The target was a CENP-V/GFA domain-containing protein from a Rhodospirillaceae bacterium: MLEMHSGGCFCGAVRYSTKGQPARSAVCHCRYCQLRTGTAFGISVYFSEDQVTFNNSVCDTFSYNTESGNTATLSRCITCGTTVSWRISIEALSDLVGIAGGTFDPPTFWYDLGREAFTRSKADFCQIVAPESYEDSPIYNPVKRDDGHLKGGI

The starting design was an 81-residue helical minibinder: PSEELKELLKVIKESAIKKSEEAKSVEELKKVIQEAGMELGKVFKEVDTWESHEAISEASQEIKKTYNKVKARLEELEAKQ

Predicted complex (target, then binder):
Amino acid sequence: MLEMHSGGCFCGAVRYSTKGQPARSAVCHCRYCQLRTGTAFGISVYFSEDQVTFNNSVCDTFSYNTESGNTATLSRCITCGTTVSWRISIEALSDLVGIAGGTFDPPTFWYDLGREAFTRSKADFCQIVAPESYEDSPIYNPVKRDDGHLKGGI
Amino acid sequence: PSEELKELLKVIKESAIKKSEEAKSVEELKKVIQEAGMELGKVFKEVDTWESHEAISEASQEIKKTYNKVKARLEELEAKQ
């Protein structure tokens, strides 16, 4: 009935399926997303828990606190290191599961991108086609200091 | 999910749990879990219904519970050298 999509880590040991459309989707340019991916931005695709099923016996977790007081817990494959999913304490997202948007099997980017966030930290070479664009966030009030200068070890 | 899938998952799960409980080092435990993960990942790609994927997920979660328990025990033993 609902359309299914599947994905997982690089080596295939972590798999997931989703059903239906995501509740939220975004490109995020914040320093935390840059650090966790090693790229210019992260792609976050959020589903309700009942929309996702995981084969994730081989995941470990890494947790960190943001300067705005939220906690993120990343889930990643212990074999290949791919971060597949996370939970984050931001109230609007706390009941949702975040999926790394590039880990879906082809067609990998099947979902509609809803927005671009934290453009205040965006790399000059990026141009994102999204219907909405925010200097910080549409869903919570981050601290006002310039997080574009955050170093590892935060 | 089919009865054939349920039986396959039971075999994979019980083998992984037994090997995990018998592991004598964190390194050995990781190898057991990595092998089970690859087996489940292969089955996941071969079936395409939500119910089949839920069944695989349930087996995966039982394996993960054992992994977390055994890992904590082994790490505690290493700390007591």

The binder's second and third helices lay across the target strands carrying Arg15 to Lys19 and Val52 to Asn55, and reached the loops around target Cys11, Ser57 and Ile78. The structures and binding effects described here may be plausible, but all were predicted and none measured. Each variant was built on the best design so far, called the parent sequence.

## F44L

The predicted effect of F44L on binding, judged against the starting design, was a large reduction. On binder helix 2, Phe44 had rested against target Arg15, Tyr16, Ser17 and Asn55. Leucine reached only Arg15, so it was probably too small to span these strands.

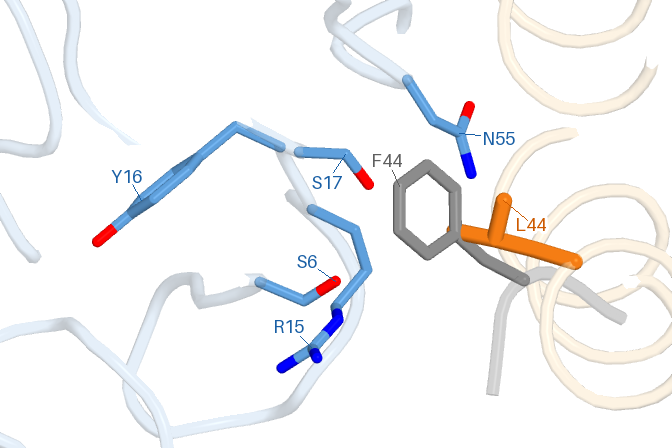
F44L beside target Arg15, Tyr16, Ser17 and Asn55, with the old side chain gray, the new one orange and target residues blue. Here and below, any dashes link polar atoms that lie close in one sampled model; only those that persist from model to model count as bonds in the text.

## K45N

If I had to sum up the prediction for K45N in a word, it'd be better. Binder Lys45, on helix 2, had put a positive charge beside target Arg15. Asparagine hydrogen-bonded to that arginine instead, presumably turning repulsion into attraction. K45N was carried forward.

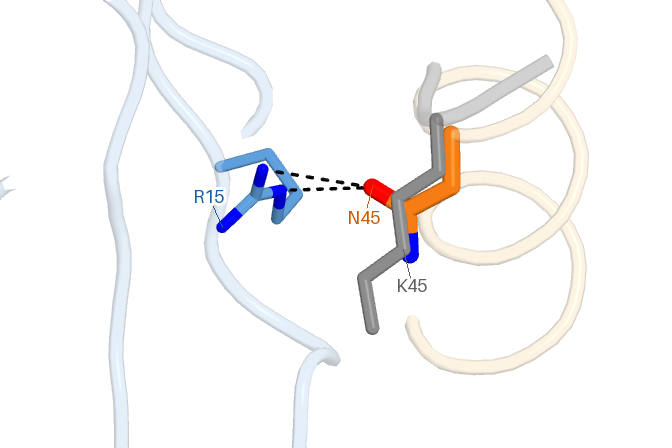
K45N beside target Arg15.

## W50V and H53K

With W50V and H53K together, modelled binding was greatly diminished. On binder helix 3, Trp50 had covered target Met4, Ser17 to Lys19 and Gln51 to Thr53, whereas valine made no lasting contact. Binder Lys53 touched target Ser17 and Thr53 but lacked histidine's hydrogen bond to the serine. Either loss could have mattered.

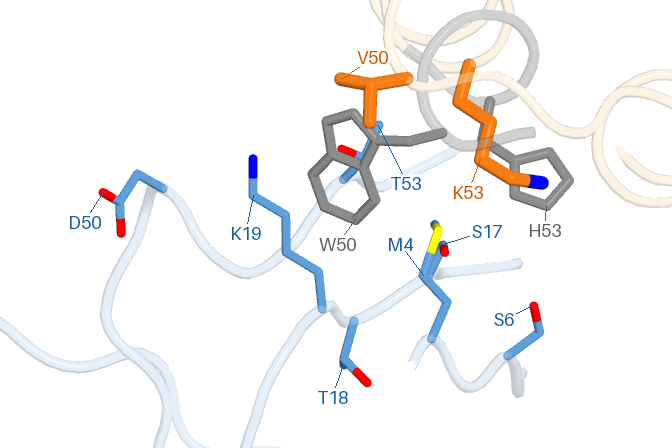
W50V and H53K with target Met4, Ser17, Lys19 and Thr53.

## F44Y and S57W

Against the parent sequence, the computed effect of F44Y with S57W was a large reduction in binding. Binder Tyr44 gained a hydrogen bond to target Thr53. On helix 3, however, binder Ser57 gave up its bonds to target Thr53 and the Phe54 backbone in exchange for bulky packing. I suspect that trade, although neither substitution was tried alone.

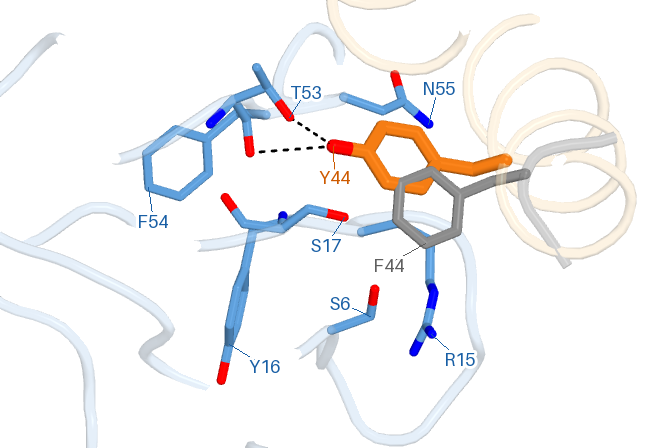
F44Y with target Arg15, Tyr16, Thr53, Phe54 and Asn55.

## W50Y

Summed up briefly, W50Y was predicted to be far worse. Tyrosine still reached target Met4 and Lys19 but left the rest of the tryptophan's patch, including Gln51 to Thr53. Being aromatic was apparently not enough, and this surface seemed to need the broader indole ring.

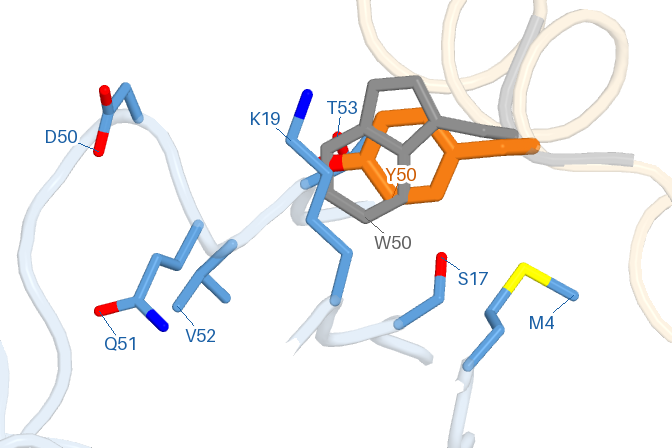
W50Y with target Met4, Lys19, Gln51 and Thr53.

## T49I

In variant T49I, expected binding was sharply diminished. Binder Thr49, in the loop between helices 2 and 3, had only grazed target Met4. The variant could not be placed reliably on the target, so the contacts offered no explanation.

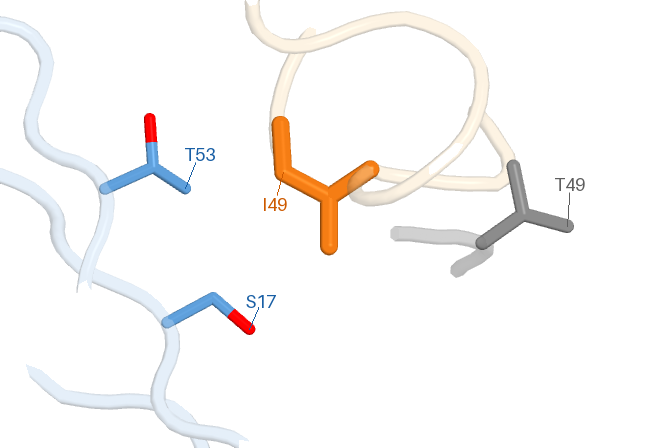
T49I with target Ser17 and Thr53.

## Q34H and F44W

The predicted effect of Q34H with F44W, judged against the parent sequence, was an improvement. Binder Trp44 bridged target Arg15 to Ser17 and Thr53 to Asn55, and hydrogen-bonded to Ser17. Earlier on helix 2, His34 kept glutamine's hydrogen bond to target Thr79 and leaned on that residue instead of Ile78. The backbone of binder Gly37 also gained a bond to target Asn55.

The wider ring is a tempting explanation, but the credit belonged to the pair, and both substitutions were carried forward.

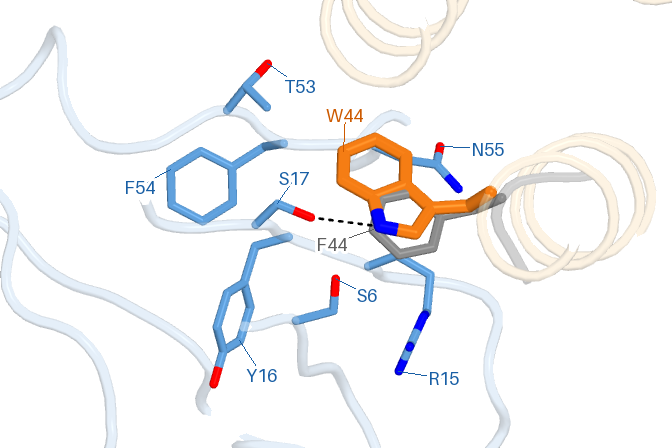
F44W with target Arg15, Tyr16, Ser17, Thr53, Phe54 and Asn55.

## G37Q

My short summary of the G37Q prediction would be much worse. Glutamine reached from helix 2 to target Ala13, Ser57 and the Val58 backbone, but glycine's backbone bond to target Asn55 disappeared, as did binder Leu40's contact there. Having no side chain probably let the helix sit closer.

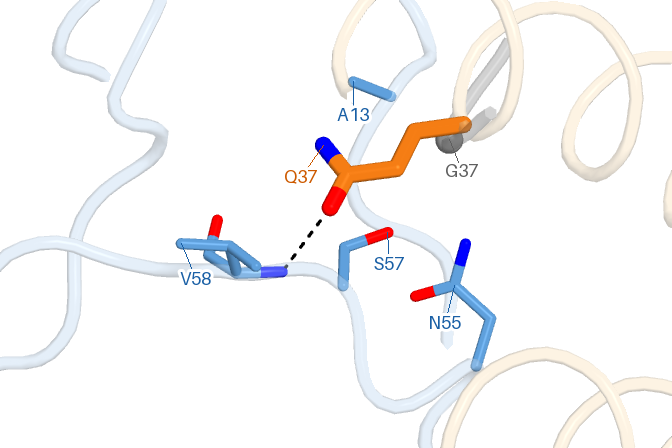
G37Q with target Ala13, Asn55, Ser57 and Val58.

## G37M and S57Y

With G37M and S57Y, computed binding was strongly diminished. Binder Met37 touched target Ala13 but lost the backbone bond to Asn55. Binder Tyr57 lay against target Phe54 without serine's hydrogen bonds. Both positions may have been too tight for large residues, though their effects could not be separated.

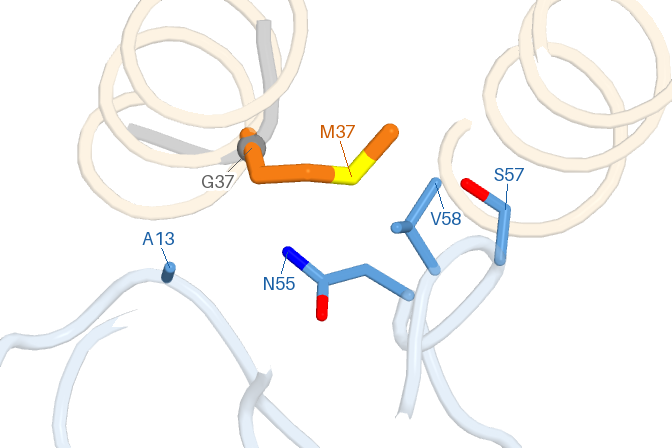
G37M with target Ala13, Asn55, Ser57 and Val58.

## S52A

The modelled effect of S52A on binding was essentially neutral. Neither serine nor alanine at this helix 3 position made consistent contact with the target, and the parent sequence stayed as it was.

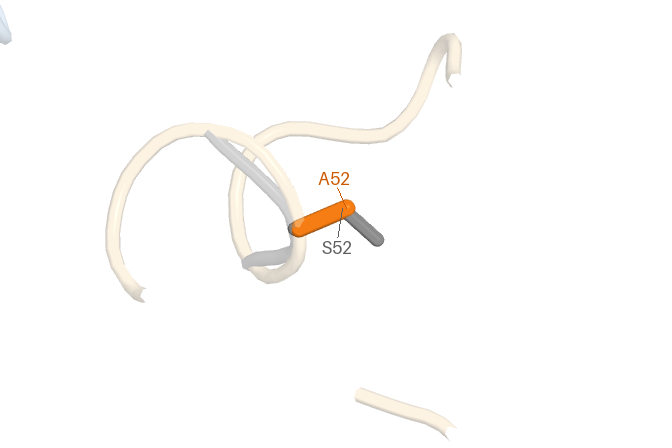
S52A, with no target residue near enough to draw.

## K80A

In a word, the prediction for K80A was neutral. Near the end of binder helix 3, neither side chain engaged the target. The substitution was not kept.

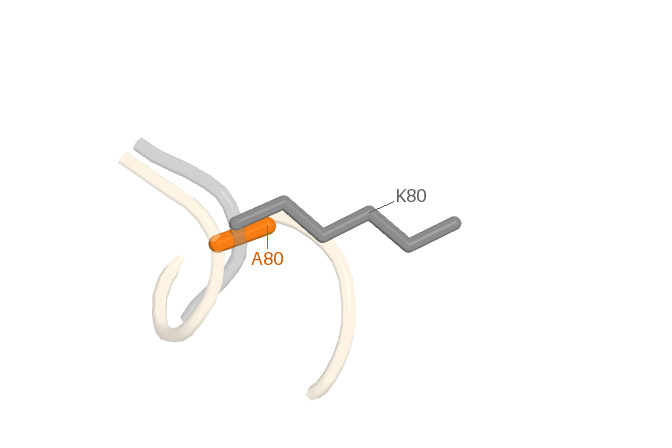
K80A, with no target residue close enough to show.

## L40F

In variant L40F, predicted binding was roughly preserved. On binder helix 2, phenylalanine sat against target Asn55 as leucine had. Binder Ser60 lost its hydrogen bonds to target Asn55 and the Asn56 and Ser57 backbone, with surprisingly little consequence. The parent sequence kept leucine.

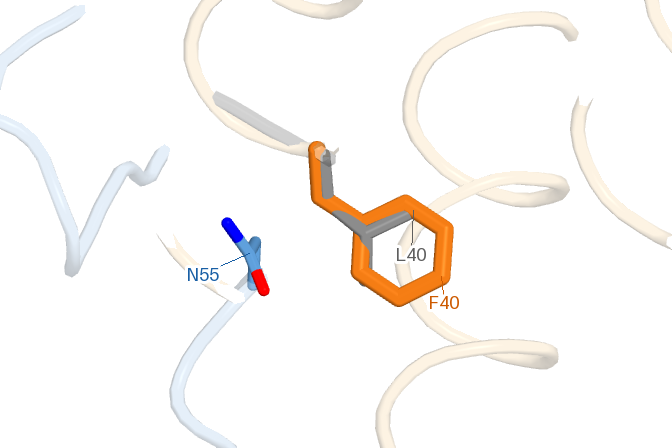
L40F beside target Asn55.

## S60R

The expected effect of S60R on binding was a large reduction. On helix 3, arginine still touched target Asn55 and bonded to target Ser57, but serine's network was gone. Neighbouring hydrogen bonds went too: binder Gly37 to target Asn55, binder Ser57 to target Thr53, and binder Gln61 to target Asn56. The long side chain likely disturbed the fit of the whole patch.

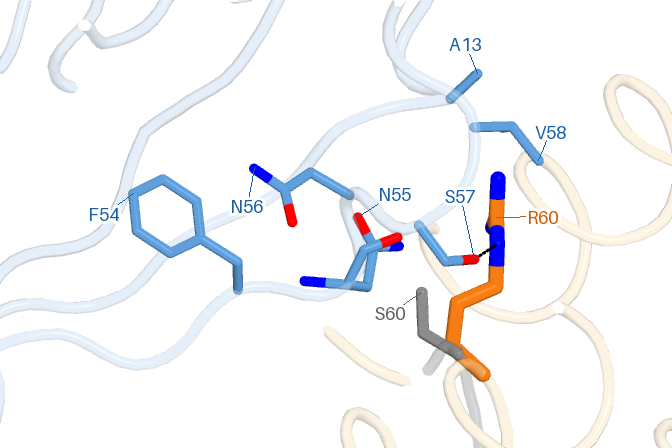
S60R with target Asn55, Asn56 and Ser57.

## H34D and I63Q

If I had to sum up H34D with I63Q, the computed verdict would be far worse. Binder His34 had bonded to target Thr79, and binder Ile63, on helix 3, had rested on target Ser57. No dependable arrangement of the complex emerged, leaving the cause unresolved.

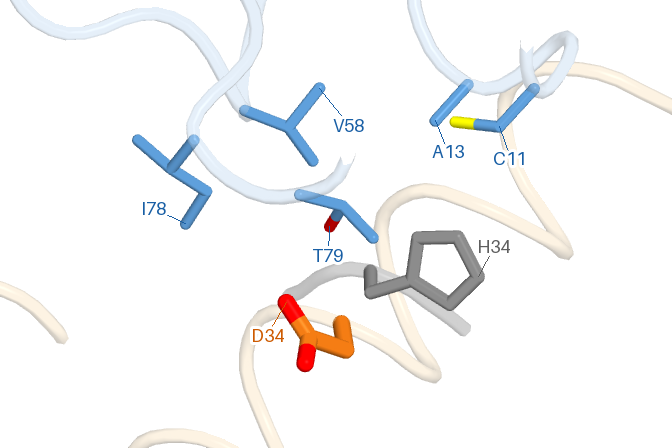
H34D laid onto the earlier design's pose, with target Cys11, Ile78 and Thr79.

## Y67N

In variant Y67N, modelled binding was enhanced. On binder helix 3, tyrosine had only brushed target Ile78, and asparagine only brushed target Ser57. Binder Ile33 newly reached target Ile78, so removing the ring may have let this edge settle, but the contacts explained little. Y67N was carried forward.

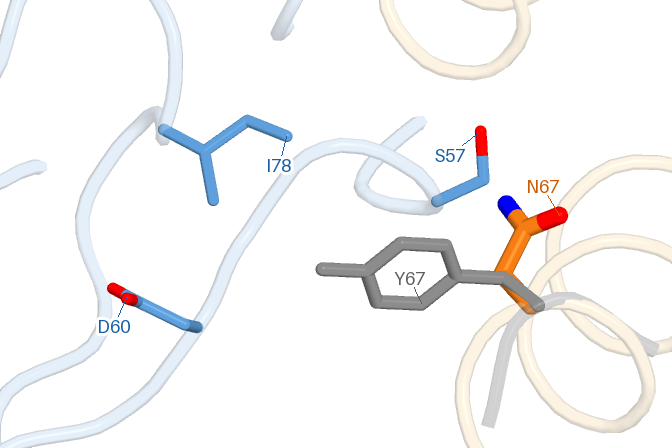
Y67N with target Ser57, Asp60 and Ile78.

## W44N

The predicted effect of W44N, judged against the new parent sequence, was a reduction in binding. Asparagine touched target Arg15 and hydrogen-bonded to Asn55, but surrendered tryptophan's broad coverage and its bond to target Ser17. As with leucine, a smaller residue seemed unable to bridge the strands.

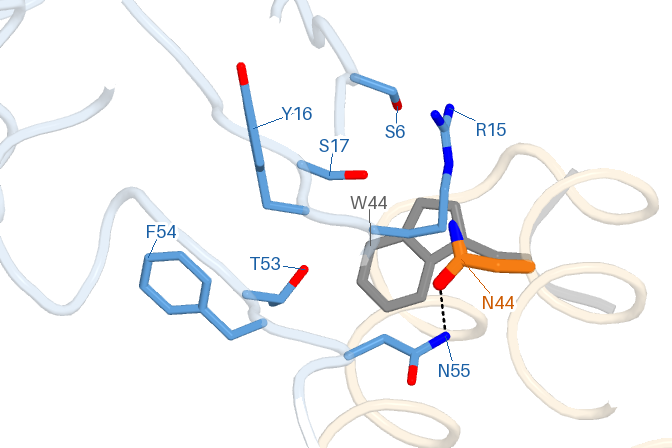
W44N with target Arg15, Ser17, Thr53 and Asn55.

## L40F in the Asn67 background

Put briefly, the prediction for L40F this time was far worse. Phenylalanine again met target Asn55, but now binder Gly37 as well as Ser60 lost its hydrogen bond to that residue. The Gly37 bond had survived in the earlier L40F variant, which may explain the difference. A substitution tolerated in one parent sequence need not be tolerated in the next.

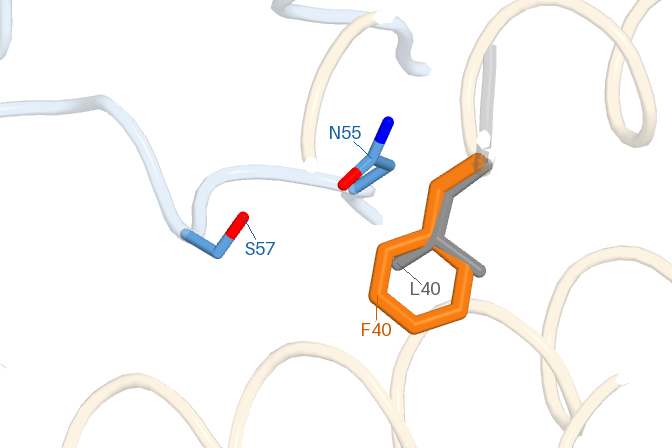
L40F with target Asn55 and Ser57.

## K64E

In variant K64E, computed binding was diminished. Both side chains reached from helix 3 to target Ser57, but with glutamate, binder Gln61 lost its hydrogen bond to target Asn56. That loss may have contributed, while the contacts showed no charged partner to explain an effect of reversing the charge.

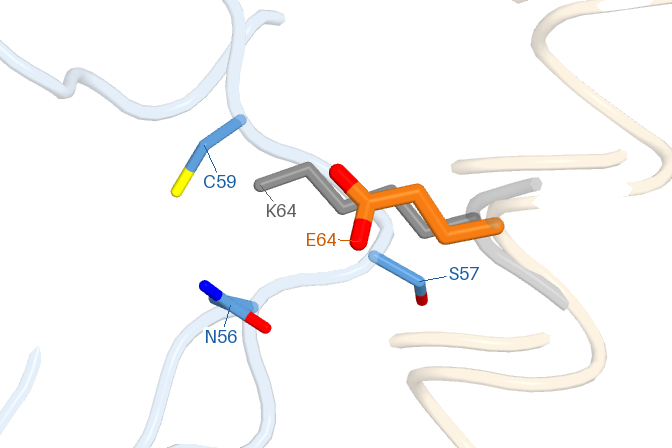
K64E with target Asn56, Ser57 and Cys59.

## The resulting design

The best design carried Q34H, F44W, K45N and Y67N. It was predicted to bind far better than the start, with a confidently modelled interface.

Its sequence was: PSEELKELLKVIKESAIKKSEEAKSVEELKKVIHEAGMELGKVWNEVDTWESHEAISEASQEIKKTNNKVKARLEELEAKQ

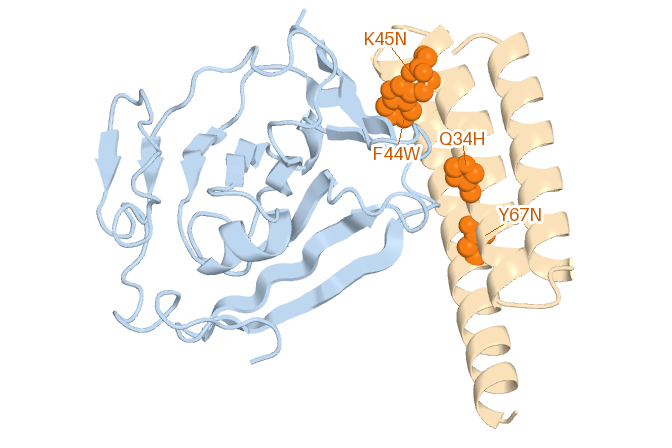
The whole final complex, with the target pale blue, the binder pale orange and side chains that differ from the start as orange spheres.

The predictions favored broad aromatic rings over the target's strands, with tryptophan at binder positions 44 and 50. Beside target Arg15 they preferred a neutral hydrogen-bonding residue, binder Asn45, to a positive one. Toward target Ile78 and Thr79, the favored binder combined a hydrophobic Ile33, a hydrogen-bonding His34 (introduced only alongside Trp44) and a small, polar Asn67.

Along target Thr53 to Ser57, they favored a close, hydrogen-bonded fit from binder Gly37, Ser57 and Ser60, with Leu40 and Lys64 retained nearby. On these predictions, the things to avoid in the binder were adding bulk to that tight patch, shrinking either tryptophan, making position 64 acidic and replacing the loop's Thr49 with isoleucine.